# DUF6879 family protein: nanobody interface notes

Target, a DUF6879 family protein from Actinomycetes: MEGERLPEDYHSAWMDRVADHVARGRRVQRVHTLVQPLSTYLQFEFMYYGPHSRAGEDIRILDLTERPNPGLPDQDFYLFDDHRVVLMHYTPDGTQISRELLENPDVDLYRHYREIALNEAIPFAEYVKT

Starting binder, a nanobody numbered sequentially along the chain: QVQLQESGGGLVQSGGSLRLSCAASRNGPTILAIGWYRQAPGNQRELVASILITGETDYVDSVKGRFTISRDIAENTVYLQMNSLNPEDTAVYYCKGRAFRRGKFIDYWGKGTQVTVSS

The predicted pose of the binder on its target:
Amino acid sequence: MEGERLPEDYHSAWMDRVADHVARGRRVQRVHTLVQPLSTYLQFEFMYYGPHSRAGEDIRILDLTERPNPGLPDQDFYLFDDHRVVLMHYTPDGTQISRELLENPDVDLYRHYREIALNEAIPFAEYVKT
Amino acid sequence: QVQLQESGGGLVQSGGSLRLSCAASRNGPTILAIGWYRQAPGNQRELVASILITGETDYVDSVKGRFTISRDIAENTVYLQMNSLNPEDTAVYYCKGRAFRRGKFIDYWGKGTQVTVSS
Repeated sequence: MEGERLPEDYHSAWMDRVADHVARGRRVQRVHTLVQPLSTYLQFEFMYYGPHSRAGEDIRILDLTERPNPGLPDQDFYLFDDHRVVLMHYTPDGTQISRELLENPDVDLYRHYREIALNEAIPFAEYVKT
Repeated sequence: QVQLQESGGGLVQSGGSLRLSCAASRNGPTILAIGWYRQAPGNQRELVASILITGETDYVDSVKGRFTISRDIAENTVYLQMNSLNPEDTAVYYCKGRAFRRGKFIDYWGKGTQVTVSS
């Protein structure tokens, strides 16, 4: 009858980890680049971004539909507290298959990527609001 | 570019039900949020219910428990089930879709469908 939606009391282990990082004064930031139309998988993923953002994850959307990429990598990544970089690896259907903690990341490069995202991307809540 | 087409309005007695539909064209940008608005004569157009692409919904207090908004992703259609209607629900009902294109939010409005509730 209605479309899929999360239970109102939905909770995940990731939300606990995010809240713990934030409680310790750390930042958890994610920039998701996309091109419309949104796949069914991405629409499903968006169902989780609400709760994850409320748990303290700074999720931003860069919609590249009909515009050039302003210099962000194609590789999805997390930047933790400006020092740690975790790459996210996905199958073509969008299922996460691994995480890779970079041993010696070029932190200045990923901080540069974050600055591009802050200038160009939209907070998730603003992207989907009415 | 995007066309929103409302249907399902009509005349109904107090206590009755109607189901409104808002169908979005398949060849446009992804609609990220849809809201139902209504406007009675002499009043401002006001939000009644909304649904985000996330599936999250919201309602104004006067319709909570009586109205249900839902979506069918495969048909690219949003519904407003209106139960326990009363004459104060009489209005033209509009569907608004919000999309994001070329760095800007764009709102699309349907033409509206009349709902009339008789006593």

Structures and outcomes alike, including whether each change helped or hurt binding, were computed and have not been confirmed by measurement.

## CDR3 at position 105

Candidate 1 made one change to the parent sequence, here the starting binder: F to V at position 105, in CDR3. It was far inferior by the score, so F105 stayed. In the parent, F105 lay against Y127 of the target. The model gave no reliable placement for V105, so its contacts cannot be compared. Valine is smaller and has no aromatic ring, which probably left Y127 with a poorer partner.

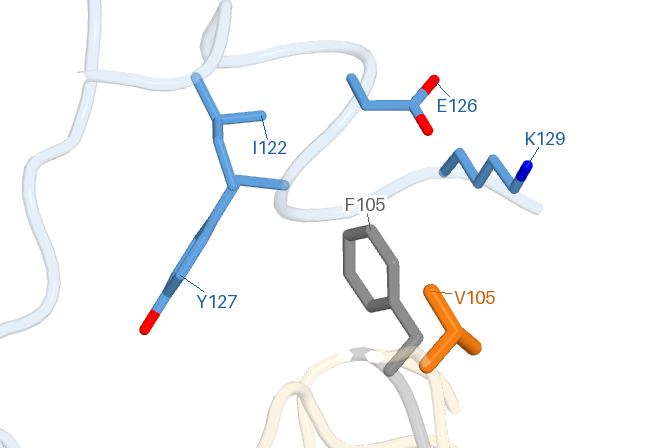
The change F to V at position 105, with the old side chain in gray, the new one in orange and target residues I122, E126, Y127 and K129 in blue. Throughout, dashed lines are the polar contacts of just the one model drawn; a bond that most other predictions lack is treated as absent in the text.

## CDR1 facing Q36

Candidate 2 carried P to I at position 29, in CDR1. Predicted binding was improved, and I29 became part of the parent sequence. The old proline had only grazed the target's Q36, whereas I29 made firm contact with it. Binder R101, in CDR3, also came to lie against the target's E66. The larger isoleucine side chain may simply have covered more of Q36.

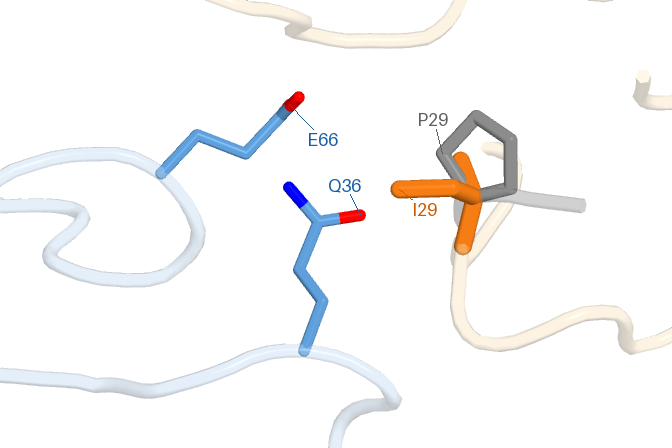
The change P to I at position 29, with target residues Q36 and E66.

Candidate 3 combined three changes: G to P at position 28 in CDR1, D to E at position 58 in CDR2 and D to N at position 107 in CDR3. Predicted binding was essentially unchanged, and the parent sequence was kept. G28 had brushed the target's Q36 and P37, and P28 grazed only P37. Neither position 58 nor position 107 held a steady target contact before or after. The visible differences were in binder arginines that had not been changed. The R98 side chain moved its hydrogen bond from the backbone of target T130 to the backbones of E126 and Y127 and gained contact with K129, while R101 and R102 lost packing against E66. These gains and losses may have offset each other.

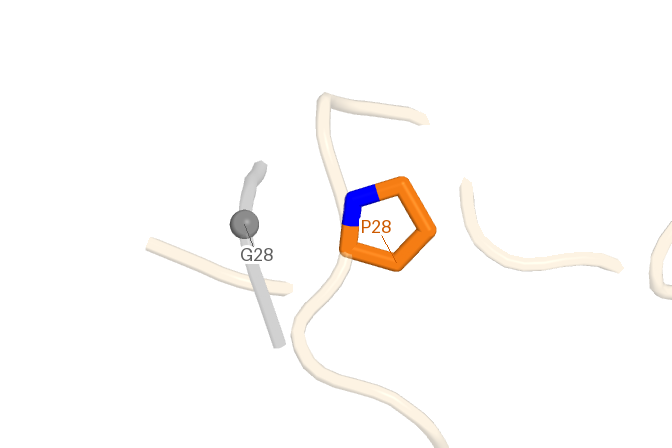
The change G to P at position 28, with the old binder laid onto the new pose; no target residue is close enough to be drawn.

## CDR2 against the target's C-terminal end

Candidate 4 made the changes S to T at position 50 and L to Q at position 52, both in CDR2, and F to I at position 100 in CDR3. Its predicted affinity was about the same as the parent's, and none of the three was carried forward. T50 settled against the target's T130, which S50 had only grazed. Q52 kept contact with V128 but lost K129 and T130. I100 kept its backbone hydrogen bond to Q36 and its contact with Y127, but no longer reached D63 or I122. R101 also lost its packing on E66. With gains and losses mixed, the effect of each change cannot be separated.

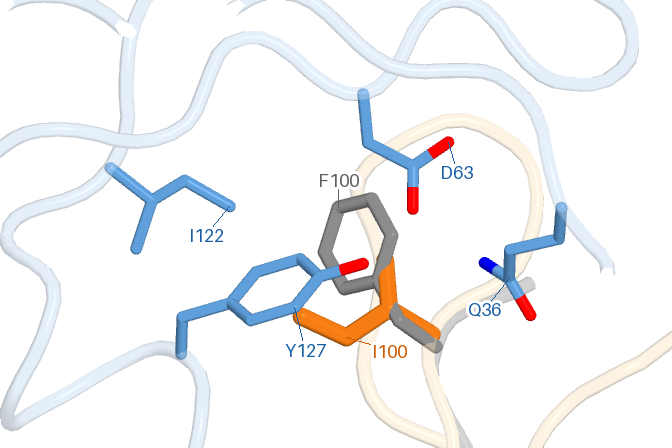
The change F to I at position 100, with target residues Q36, D63, I122 and Y127.

Candidate 5 brought together L to N at position 52, T to P at position 54 and D to N at position 107. The set was computed to be favorable, and all three changes entered the parent sequence. L52 had lain against the target's V128, K129 and T130. N52 kept only T130 from that group, but its side chain gained a hydrogen bond to the backbone of V128. P54 kept T54's contacts with F46 and F124 and added V128. N107, like D107, touched nothing steadily. Nearby, S50 gained contact with T130, I53 lost V128, and R98 exchanged its T130 contacts for hydrogen bonds to the backbones of E126 and Y127. The new polar bond and the wider nonpolar contact are both plausible contributors, but the changes were not tested apart.

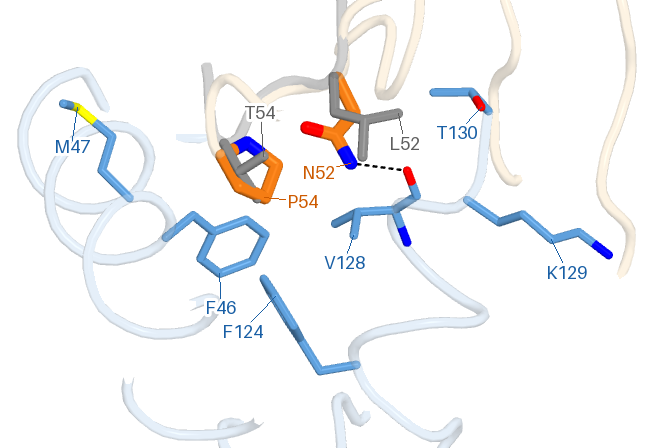
The changes T to P at position 54 and L to N at position 52, with target residues F46, M47, F124, V128, K129 and T130.

## CDR1 and CDR2 together

Candidate 6 paired two CDR1 changes, G to S at position 28 and L to H at position 32, with S to A at position 50 in CDR2. Predicted binding was reduced, and the parent sequence stood. L32 had rested on the target's Y127; H32 lay against L38 instead. A50 still touched T130, while S28 lost even the faint contacts of G28. The framework residue R71 also lost its hydrogen bond to Q43. Losing the L32 contact with Y127 may have contributed, though the three changes came as a set.

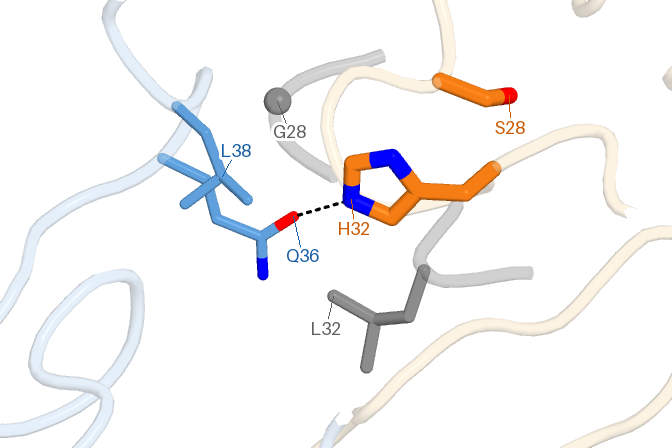
The changes L to H at position 32 and G to S at position 28, with target residues Q36 and L38 and the old binder laid onto the new pose.

## Charged pairs with R54 and E66

Candidate 7 changed S to N at position 50, E to Q at position 56 and R to I at position 102. By the score it was level with the parent, which was retained. E56 had formed a salt bridge with the target's R54, and uncharged Q56 only grazed R54 and T130. I102 likewise lost the salt bridge of R102 with E66, but kept the backbone hydrogen bond to that residue. N50 held on to T130, and the backbone of G55 gained a hydrogen bond to the target's R5. The contacts do not clearly explain why losing two salt bridges carried no predicted cost.

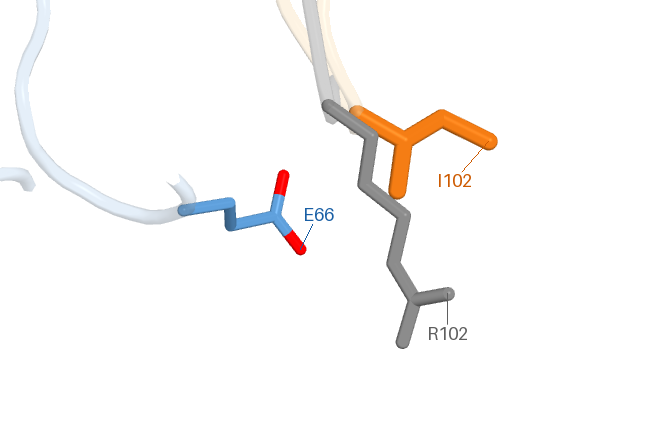
The change R to I at position 102, with target residue E66.

Candidate 8 had a single change, E to D at position 56. Predicted affinity did not shift, and E56 was kept. Aspartate has the same charge on a shorter side chain, and it only grazed R54 where glutamate had made a salt bridge. That bridge may therefore add little to the predicted binding.

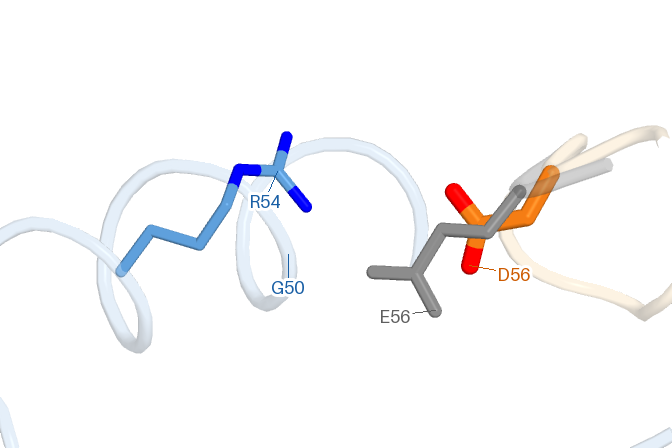
The change E to D at position 56, with target residues G50 and R54.

## All three loops

Candidate 9 combined L to R at position 32, S to Y at position 50 and I to L at position 53. It was computed to be strongly unfavorable, and the parent sequence remained. R32 looked well connected: it formed a salt bridge with the target's D63, hydrogen-bonded to Y127 and still lay against it. Y50 kept T130, and L53 exchanged Q43 for V128 while holding F46. However, N52 lost both its hydrogen bond to the V128 backbone and its contact with T130, and R71 lost its bond to Q43. The bulk of Y50 may have disturbed its surroundings, but no single change can be blamed.

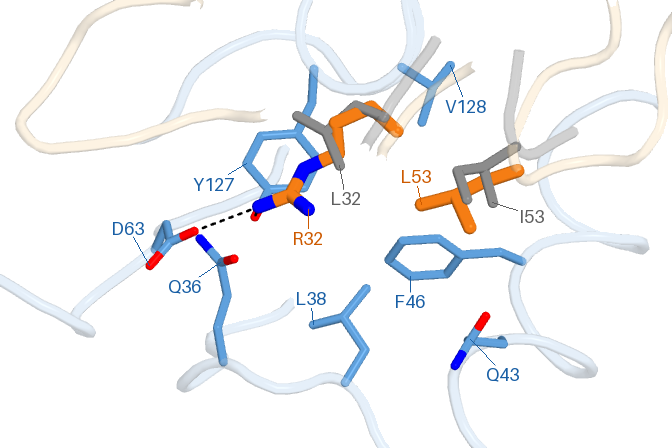
The changes I to L at position 53 and L to R at position 32, with target residues Q36, L38, Q43, F46, D63, Y127 and V128.

Candidate 10 tested F to Y at position 100 alone. Predicted binding was unchanged, and F100 stayed. Y100 reproduced every listed contact: the backbone hydrogen bond to Q36 and the packing against D63, I122 and Y127. Tyrosine keeps the aromatic ring, which probably explains the close match.

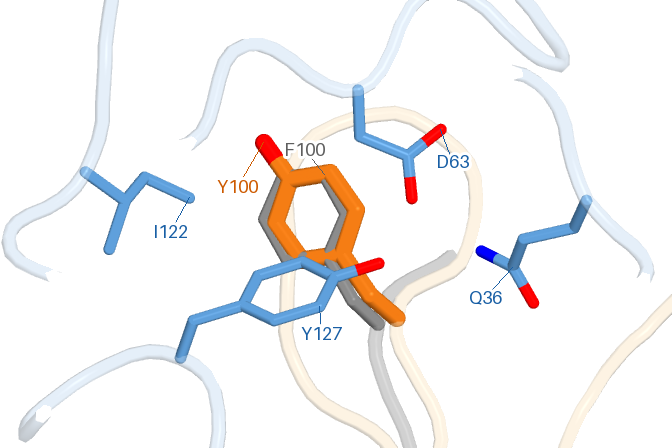
The change F to Y at position 100, with target residues Q36, D63, I122 and Y127.

Candidate 11 introduced P to K at position 54, R to H at position 101 and R to H at position 102. Its predicted affinity decreased sharply, so the parent sequence was kept. P54 had sat among F46, F124 and V128, while R101 and R102 had each formed a salt bridge with E66. None of the three new side chains was placed reliably. A charged lysine suits a nonpolar pocket poorly, and histidine is a weaker positive partner than arginine, so either effect could have mattered.

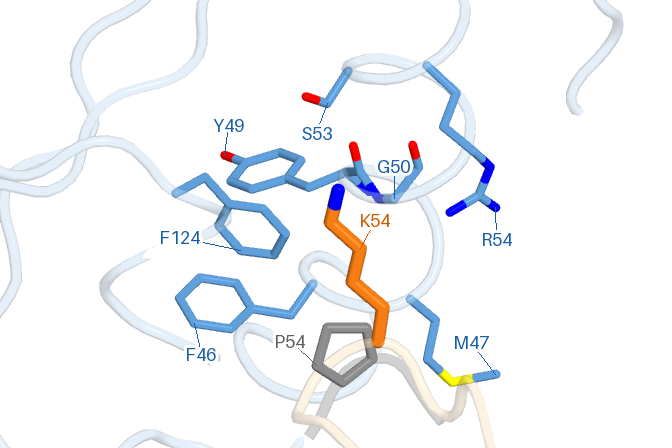
The change P to K at position 54, with the variant laid onto the earlier design's pose and target residues F46, M47, Y49, G50, S53, R54 and F124.

Candidate 12 joined I to Q at position 29, L to H at position 32 and P to V at position 54. It was far inferior by the score and was not carried forward. Q29 gave up contact with Q36 for a hydrogen bond to E66. H32 stayed against Y127 and added a hydrogen bond to it. V54 kept F46 but lost F124 and V128. In the framework, R71 lost its bond to Q43 and I73 its contact with F44. The reduced nonpolar contact may have outweighed the new polar bonds.

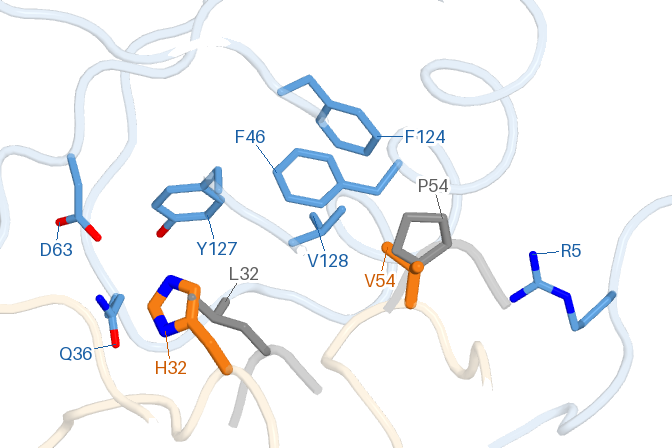
The changes P to V at position 54 and L to H at position 32, with target residues R5, Q36, F46, D63, F124, Y127 and V128.

## The center of CDR2

Candidate 13 changed only N to E at position 52. Predicted binding was greatly reduced, and N52 stayed. Its side chain had bonded to the backbone of V128 and lain against T130, whereas E52 had no reliable placement. Glutamate is longer and negatively charged, and probably could not replace asparagine there.

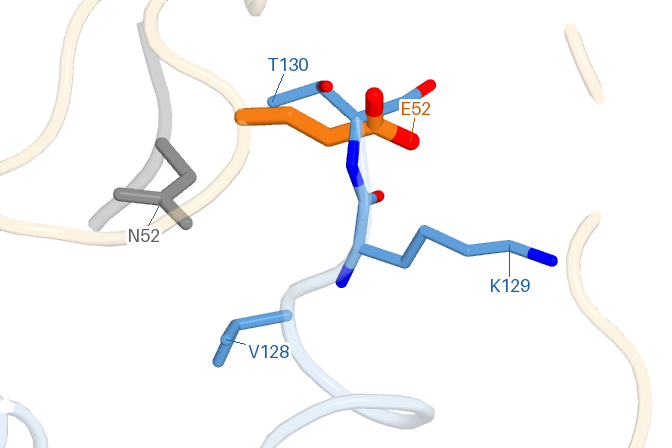
The change N to E at position 52, with the variant laid onto the earlier design's pose and target residues V128, K129 and T130.

Candidate 14 changed I to S at position 51. It scored on a par with the parent sequence, which was kept. Both side chains only grazed T130, so a change from nonpolar to polar had little to act on.

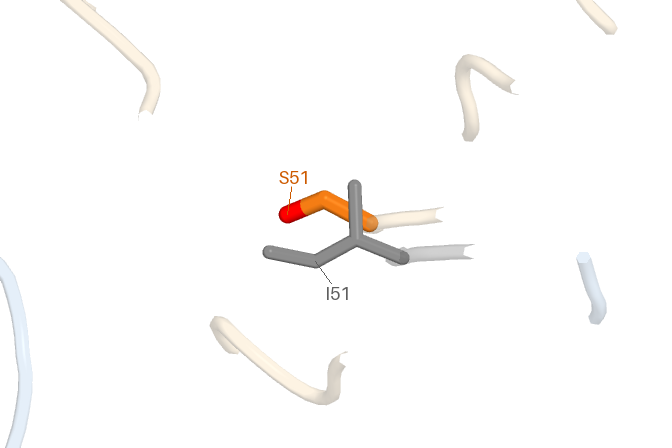
The change I to S at position 51; no target residue is close enough to be drawn.

## The start of CDR1

Candidate 15 changed G to S at position 28. Predicted affinity was unchanged, and G28 remained. Serine grazed Q36 and P37 just as glycine had, which fits the flat result.

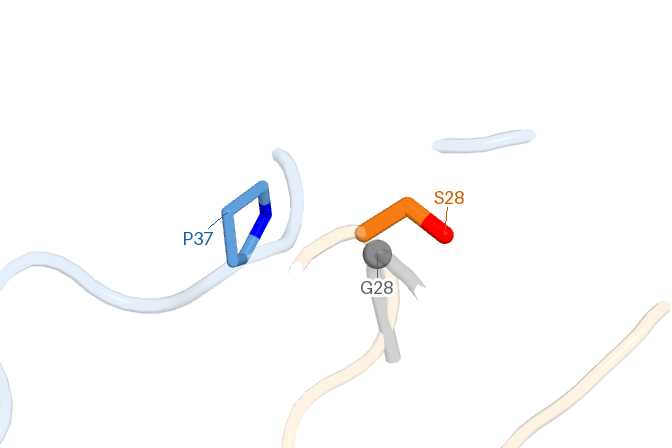
The change G to S at position 28, with target residue P37.

## The final complex

The overall best was the parent sequence left by candidate 5, with I29, N52, P54 and N107. Its predicted binding was far superior to that of the starting binder, although the modelled interface is only moderately confident.

Final binder: QVQLQESGGGLVQSGGSLRLSCAASRNGITILAIGWYRQAPGNQRELVASINIPGETDYVDSVKGRFTISRDIAENTVYLQMNSLNPEDTAVYYCKGRAFRRGKFINYWGKGTQVTVSS

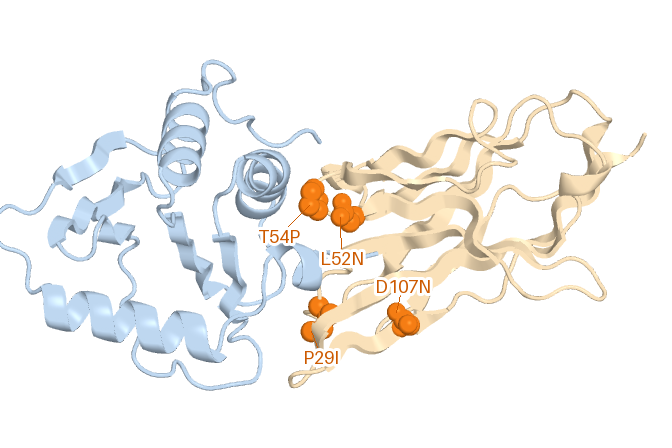
The whole final complex, with the target in pale blue, the binder in pale orange and the side chains that differ from the start as orange spheres.

## What this target wants from a binder

The predictions favor an aromatic side chain at position 105, against Y127; valine there was costly. Position 100 is more forgiving: tyrosine matched phenylalanine, and isoleucine appeared in a set that scored no differently. At position 29, isoleucine against Q36 was favored over proline.

In CDR2, the predictions favor N52 with P54, though their shares of the gain are unknown. Glutamate at position 52 is best avoided. Lysine and valine at position 54 appeared only in sets that fared much worse, so the case against them is weaker. The same doubt covers histidine and arginine at position 32, where leucine remains the safer choice, and tyrosine at position 50.

Charge deserves less faith than it seems to. The E56 salt bridge with R54 could be lost without predicted cost, and so, within a set, could the one from R102 to E66. Keeping R101 is prudent, since its only replacement came in a set that failed badly. Positions 28 and 51 barely meet the target, and single changes there did nothing for predicted binding.